# Interface edits in a minibinder against an IPExxxVDY family protein

The target is an IPExxxVDY family protein from Bacillaceae, and the chain used here may be a single domain of it.

Target sequence: MKYATYNQKDYQLNIRNDMLRLRSNTPDPGFQELIDLGGNKHPNLYIKVVAIEEVNFAYELDFLVTYKGKEFSPYSLGGHILDENEISLFSMDSNDVACYGFEKQEQFVFKKDVPLDDIESIIEVKKPILIFEDLPERRNIIPRVEVRDYIMKLDN

Starting minibinder, 92 residues: MRYTLEEFKEMLRDILEKYSVKEIKMRQEEENGEEYFVFEIKAEGLPEPIEIEVDRMKGVPPEFYTEQTMKLLEDLNFDIILKDGVILILYN

Folding the sequences together gives this model.
């Protein structure tokens, strides 16, 4: 999912006709209520079109989780995690079977369902895009105590 | 005929070029003990949804298929929301 930093706030980003289309759940300055081509209103969806030069940063967001001192990719970070109190991790490394108790699903596909309380952190990996693509990746660590609140915020 | 997830993505690209797609919904089905997914694609001007059957990879959560579909739409710069298990495509 793509994002841009604009006026010190991060917005979901789509690119149209060489312009940046920012999305907000709040009526921030210069954002207009989204009305689709069928004339339907979508509550709490607001759009602003800006030039690439108006944003301070743009990136693609990926996630990792820390489990038993190692970073793994989650299959998803959805609300089902809170309901089940459990997260599904995947790996392409067969050593994770013996070392971390992953189960082989298919060739080069290993999975483990782990208790949410065993997750040490969530890591946001921000990969710069557009005019920022030459900048290094940024990593932001969501510590254990914030993991549940972070997932709850993503679900909403 | 059931397709792979990657084949489905290519079919969806073609459908998105031809039609103004409004909604994409996934349901799980079973036939002869085999689980699979059906993607229902509702578009402007079609009387019925386009349905595409997709193989379920063993051990892969259903949410992965929804997220891969959403990622394709986002990569193509569609505005989308996920509401009650339905991917809604928003046009400006």

The site runs across several of the target's strands and their neighbouring loops. It includes the N-terminal Met1 and Lys2, a basic stretch carrying Arg16, Arg21 and Arg23, and the loop leucines Leu34, Leu37 and Leu45. It also takes in the target's Glu60, Tyr75 and Ser76, along with the helical residues His80 and Glu84. Every structure and outcome below is a computational prediction, and none comes from an experiment.

1. The Phe78Tyr variant is expected to bind more strongly than the starting design. The start has no reliably placed complex, whereas this design does, with Tyr78 in a binder loop just grazing the target's Asn14. The added hydroxyl makes the ring more polar, but so faint a contact doesn't explain the gain. Tyr78 is carried forward in the running best.

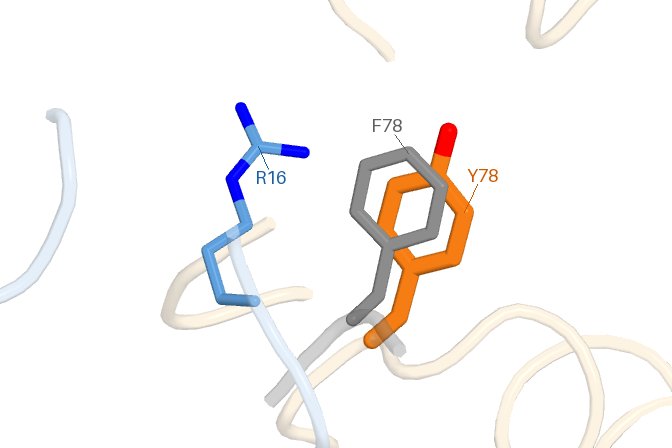
Phe78Tyr near the target's Arg16, with the old side chain in gray, the new one in orange and the target in blue. Here and below, any dashes link polar atoms that lie close in one sampled model; the description keeps to bonds found in a majority of the models.

2. When you put Asp79Tyr into the binder, predicted affinity falls steeply. Asp79, on the binder's fourth strand, hydrogen-bonds to the target's Asn14 and forms salt bridges with its Arg21 and Arg23. With tyrosine there, the binder no longer settles into a dependable position. A bulky neutral ring is probably a poor substitute for a carboxylate beside two arginines, and Asp79 stays.

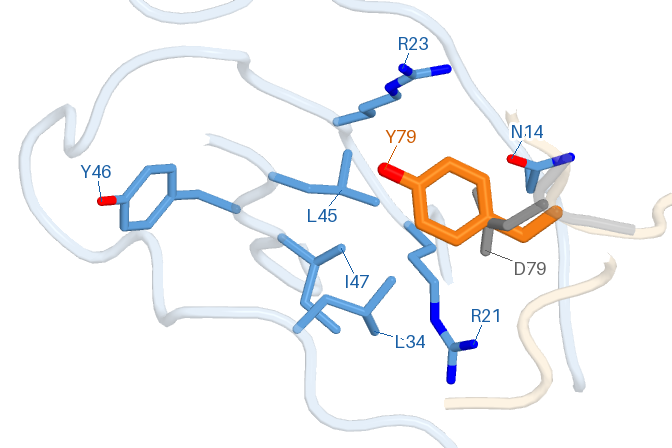
Asp79Tyr among target residues including Asn14, Arg21, Arg23 and Leu34.

3. The Glu74Ile form is predicted to grip the target far less tightly. Glu74, on the binder's second helix, rests against the target's Met1 and makes a backbone hydrogen bond to its Lys2. The isoleucine design gives no trustworthy complex to compare. A greasy, beta-branched residue may suit neither the helix nor the polar surroundings of the target's N-terminus. The edit is dropped.

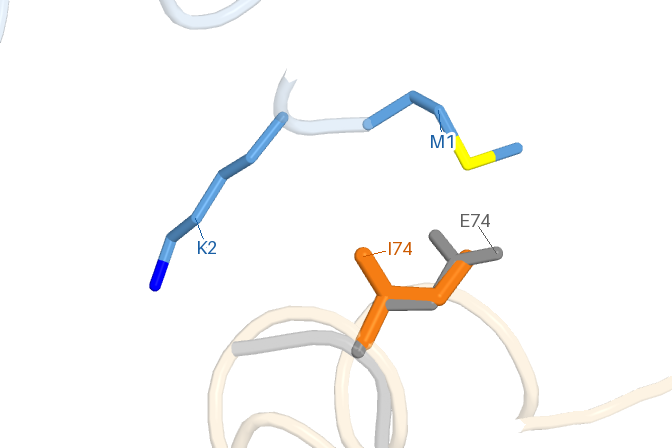
Glu74Ile beside the target's Met1 and Lys2.

4. For Val60Leu + Glu67Asn + Tyr91Trp + Asn92Asp, the computed verdict is strongly detrimental. In the running best, the binder's loop residue Val60 lies against the target's Tyr75, and its helical Glu67 against Ser76. At the binder's C-terminus, Tyr91 leans on the target's Arg21, and Asn92 makes a backbone hydrogen bond to the target's Arg16. After the edits, the binding arrangement is uncertain. Four contacting residues change at once, so the blame can't be assigned, and none of the edits is kept.

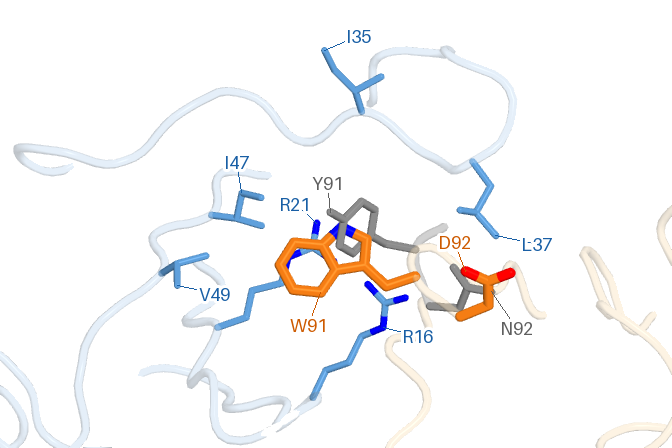
Tyr91Trp + Asn92Asp with target residues including Arg16, Arg21, Ile35 and Leu37.

5. Relative to the running best, Glu74Asp greatly strengthens the modelled association. Aspartate keeps the contact with the target's Met1 and the backbone hydrogen bond to its Lys2, and adds a salt bridge to that lysine. The charge is unchanged, so the likely advantage is geometric: one methylene fewer puts the carboxylate where it can pair. That apparently outweighs a close approach to the target's like-charged Glu60 and three lost contacts, from the binder's Asn77 and Asp79 to the target's Asn14 and from the binder's Leu90 to the target's Asp36. Asp74 joins Tyr78 in the running best.

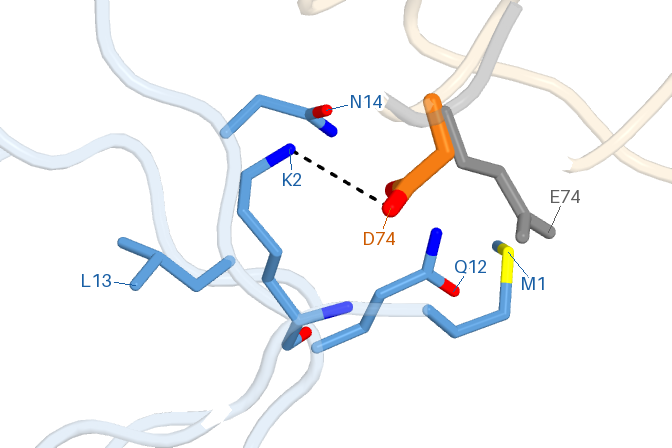
Glu74Asp with the target's Met1, Lys2, Gln12, Leu13 and Asn14.

6. If Asp79Glu is applied, predicted binding stays about flat. In the running best, the binder's Asp79 now contacts and pairs with only the target's Arg23. The longer glutamate bridges both Arg21 and Arg23 and touches Asn14 as well, but the binder's Asn77 loses its packing and hydrogen bond with the target's Ile15. The gains and losses may simply cancel, and the running best is unchanged.

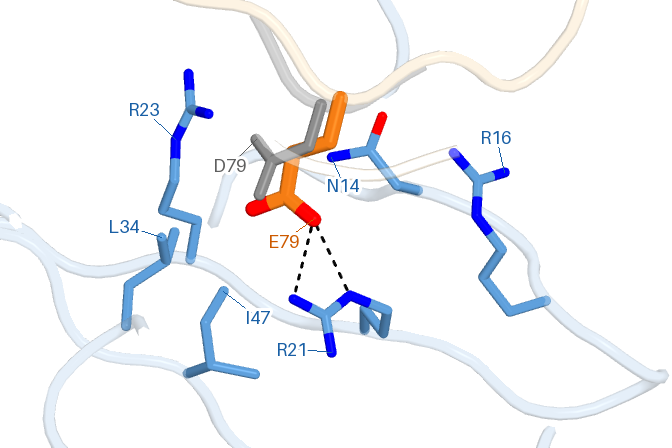
Asp79Glu with target residues including Asn14, Arg16, Arg21 and Arg23.

7. The Ile81Ala variant is expected to bind more weakly than the running best. Ile81, on the binder's fourth strand, nestles against the target's Leu45, while alanine only just reaches that leucine and Arg23. The lost hydrophobic contact is the likely cost. New contacts from the binder's Glu67 to the target's Ser76, and from its Asp79 to the target's Asn14, don't appear to repay it. Ile81 stays.

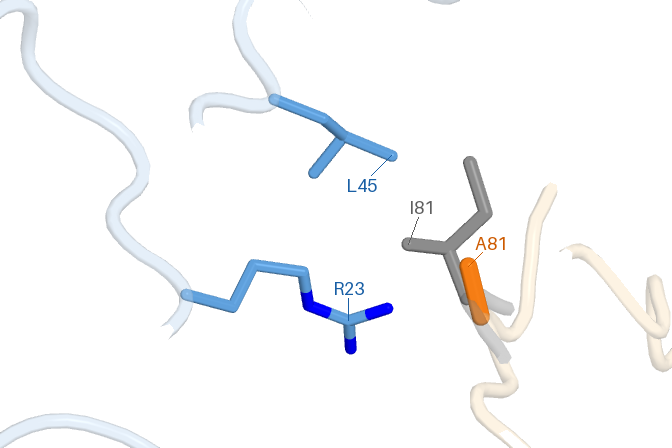
Ile81Ala beside the target's Arg23 and Leu45.

8. When you put Pro61Asp + Asn77Tyr + Ile80Thr + Asn92Tyr into the binder, computed affinity falls. Asp61 trades proline's contact with the target's Tyr75 for a position near the like-charged Glu84. Tyr77 still touches the target's Ile15 but lacks asparagine's hydrogen bonds to Lys2 and the Ile15 backbone. On the binder's fourth strand, Thr80 keeps the backbone hydrogen bond to the target's Arg23 but leaves its Met1. The binder's Tyr92 keeps its backbone bond to the target's Arg16 and adds contact with Leu37. The first three edits all look costly, though none is isolated here, and the set is dropped.

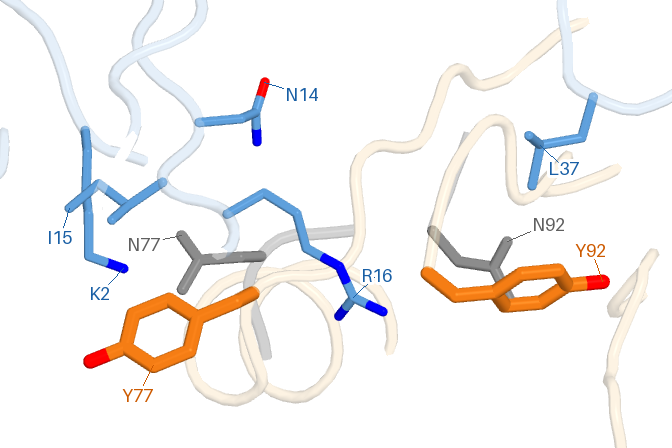
Asn77Tyr + Asn92Tyr with the target's Lys2, Asn14, Ile15, Arg16 and Leu37.

9. The Asp74Tyr form is modelled as gripping the target less tightly. Tyrosine preserves the contact with the target's Met1 and the backbone hydrogen bond to its Lys2, and it also reaches Gln12. However, the salt bridge to Lys2 disappears, as does one between the binder's Lys71 and the target's Glu60. Extra packing and a restored hydrogen bond from the binder's Asp79 to the target's Asn14 seem a poor return for two ion pairs. Asp74 stays.

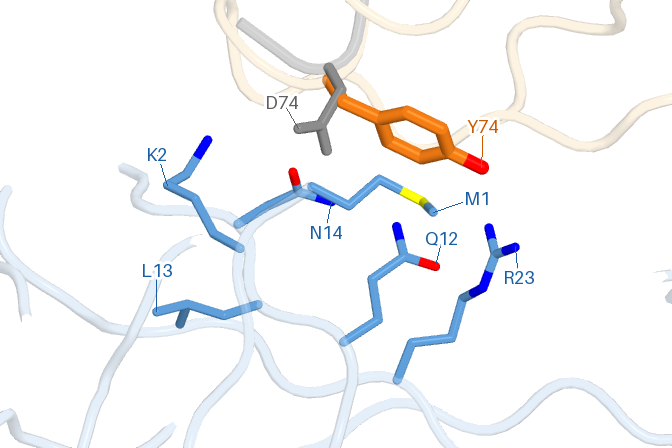
Asp74Tyr with target residues including Met1, Lys2 and Gln12.

10. For Asp74Gln, the predicted verdict is detrimental. Glutamine also holds on to the target's Met1 and keeps the backbone hydrogen bond, but its neutral amide cannot form the salt bridge with Lys2. The binder's Glu67 and Asn77 pick up contacts elsewhere without closing the gap. This suggests that polarity alone is not enough at position 74, and the edit is dropped.

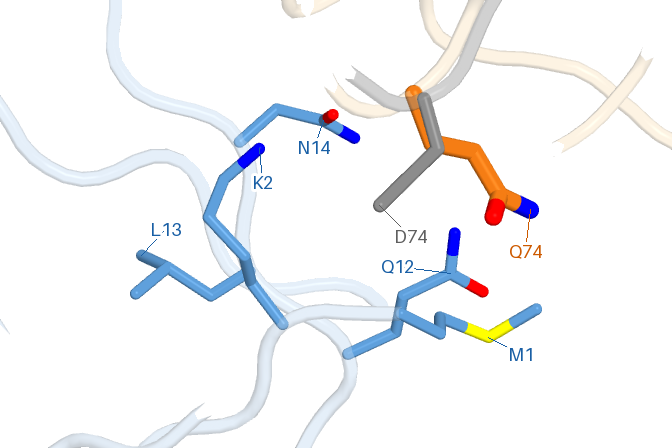
Asp74Gln with the target's Met1, Lys2, Gln12, Leu13 and Asn14.

11. Relative to the running best, Asn77Gly weakens the computed association. Asn77, in the loop after the binder's second helix, hydrogen-bonds to the target's Lys2 and the Ile15 backbone, and also lies against Ile15. Glycine gives all this up, and the binder's residues 77 and 78 instead make backbone hydrogen bonds to the target's Asn14. The asparagine probably matters because it ties the loop to two separate stretches of the target, and glycine may also loosen the loop. Asn77 is retained.

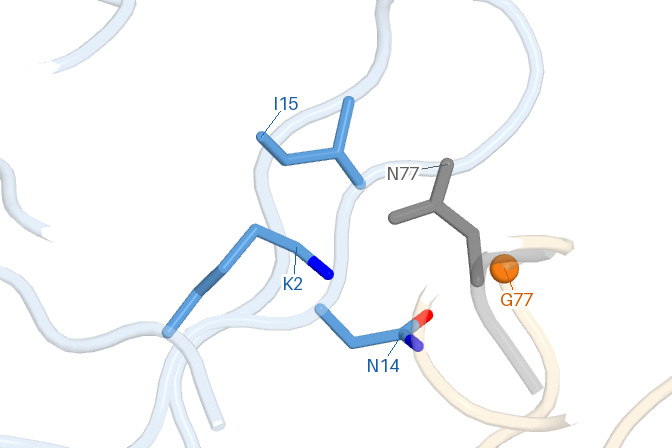
Asn77Gly beside the target's Lys2, Asn14 and Ile15.

12. If Asp74Ser is applied, binding is predicted to go down. Serine keeps the contact with the target's Met1 and the backbone hydrogen bond to its Lys2, while losing both the salt bridge and the unfavorable charge near the target's Glu60. No other contact changes, so this is the cleanest indication that the ion pair is worth more than the repulsion costs. Asp74 remains.

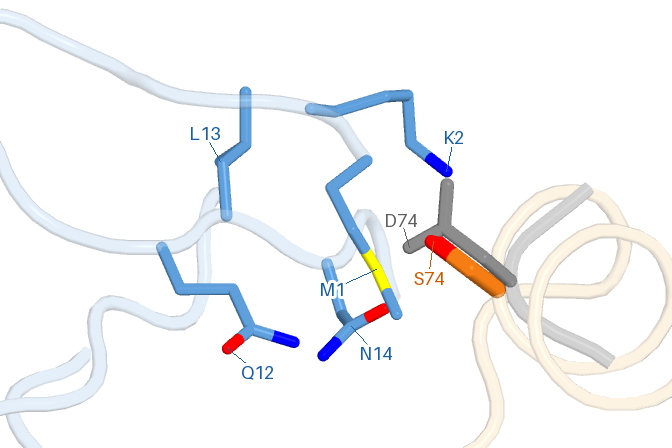
Asp74Ser with the target's Met1, Lys2, Gln12, Leu13 and Asn14.

13. The Pro61His variant is expected to show weaker binding than the running best. Pro61, in the loop before the binder's second helix, sits against the target's Tyr75, whereas histidine meets the target's His80. The binder's Glu63 gains contacts with the target's Gly78 and His80, and its Leu90 with the target's Asp36. Even so, proline's fit against the aromatic residue, or the stiffness it gives the loop, appears to be worth more. Pro61 stays.

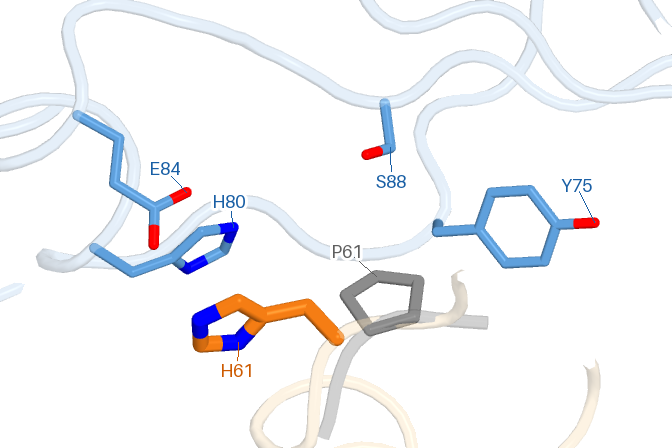
Pro61His with the target's Tyr75, His80, Glu84 and Ser88.

14. When you put Leu90Val into the binder, modelled affinity drops. Leu90, on the binder's fifth strand, contacts the target's Leu34 and His42. Valine keeps both and adds the target's Asp36, while the binder's Asp79 gains contacts with the target's Asn14 and Arg21. The contacts therefore don't explain the loss, although leucine's longer shape may fit this surface better. Leu90 is kept.

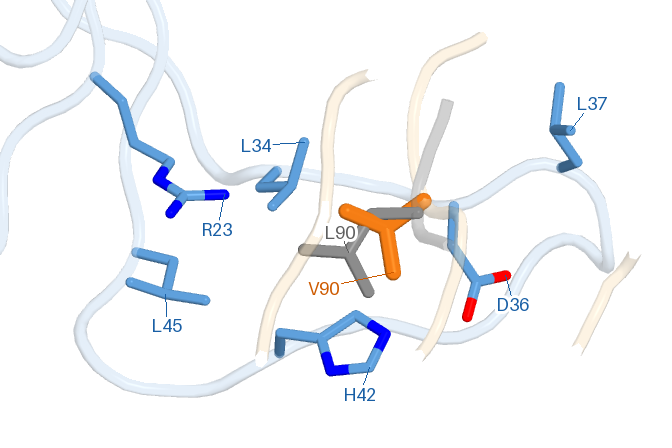
Leu90Val with target residues including Leu34, Asp36 and His42.

15. The Lys58Leu + Phe64Tyr + Glu67Asp + Asp79Glu form is predicted to grip the target more tightly. Binder loop position 58 only brushes the target's Gln105 with either side chain. On the binder's second helix, Tyr64 lies against the target's Tyr75 as phenylalanine did. Asp67 hydrogen-bonds to the target's Ser76, where glutamate rested on that serine and bonded to the Leu77 backbone. The binder's Glu79 keeps its hold on the target's Arg23 and adds a salt bridge to Arg21, a hydrogen bond to Asn14 and contact with Leu34. It is tempting to credit Glu79, but that edit alone makes no clear difference in design 6, so the gain presumably needs at least one of the others. All four are carried forward.

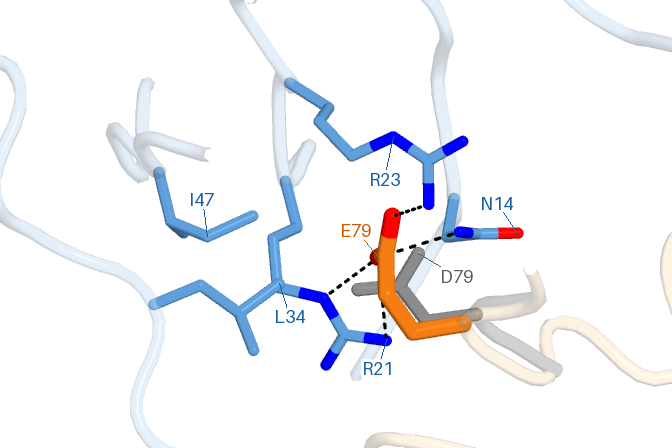
Asp79Glu with the target's Asn14, Arg21, Arg23, Leu34 and Ile47.

The best design overall is design 15, which differs from the start by Lys58Leu + Phe64Tyr + Glu67Asp + Glu74Asp + Phe78Tyr + Asp79Glu. It is predicted to bind far better than the start, and its interface is modelled with confidence.

Final sequence: MRYTLEEFKEMLRDILEKYSVKEIKMRQEEENGEEYFVFEIKAEGLPEPIEIEVDRMLGVPPEYYTDQTMKLLDDLNYEIILKDGVILILYN

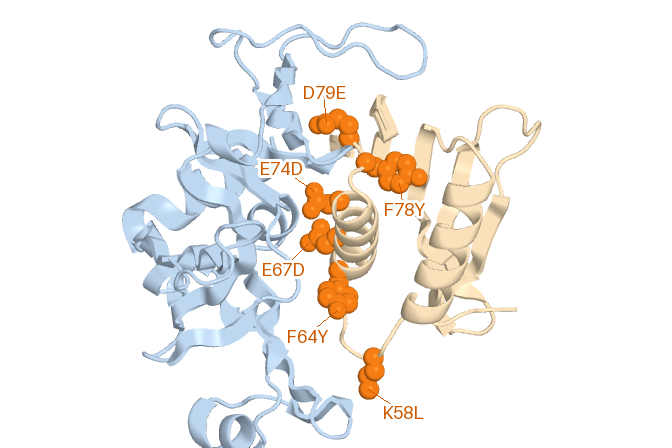
The whole final complex, with the target in pale blue, the binder in pale orange and the side chains that differ from the start as orange spheres.

Against this target, the predictions favor a binder that meets the basic residues with well-placed carboxylates. The clearest case is aspartate at binder position 74, paired with the target's Lys2. Glutamate misses that salt bridge, as do serine, glutamine and tyrosine. Position 79 takes either aspartate or glutamate against the target's Arg21 and Arg23. Between these two acids, asparagine is favored at 77 for its hydrogen bonds, and tyrosine is preferred to phenylalanine at 78 for reasons the contacts leave open.

Around this polar centre, the predictions favor keeping the nonpolar side chains full-sized: isoleucine at 81 against the target's Leu45, and leucine at 90 against its Leu34 and His42. Proline is favored at 61, where it joins the binder's Val60 and an aromatic residue at 64 around the target's Tyr75. The binder's Asp67, Lys71, Ile80, Tyr91 and Asn92 also make contacts, though none is tested alone. The changes to avoid are removing the charge at 74 or 79, trimming the side chains at 77, 81 or 90, and replacing Pro61. The largest predicted losses from single edits come from isoleucine at 74 and tyrosine at 79, each of which puts a largely nonpolar side chain where an acid faces a basic part of the target.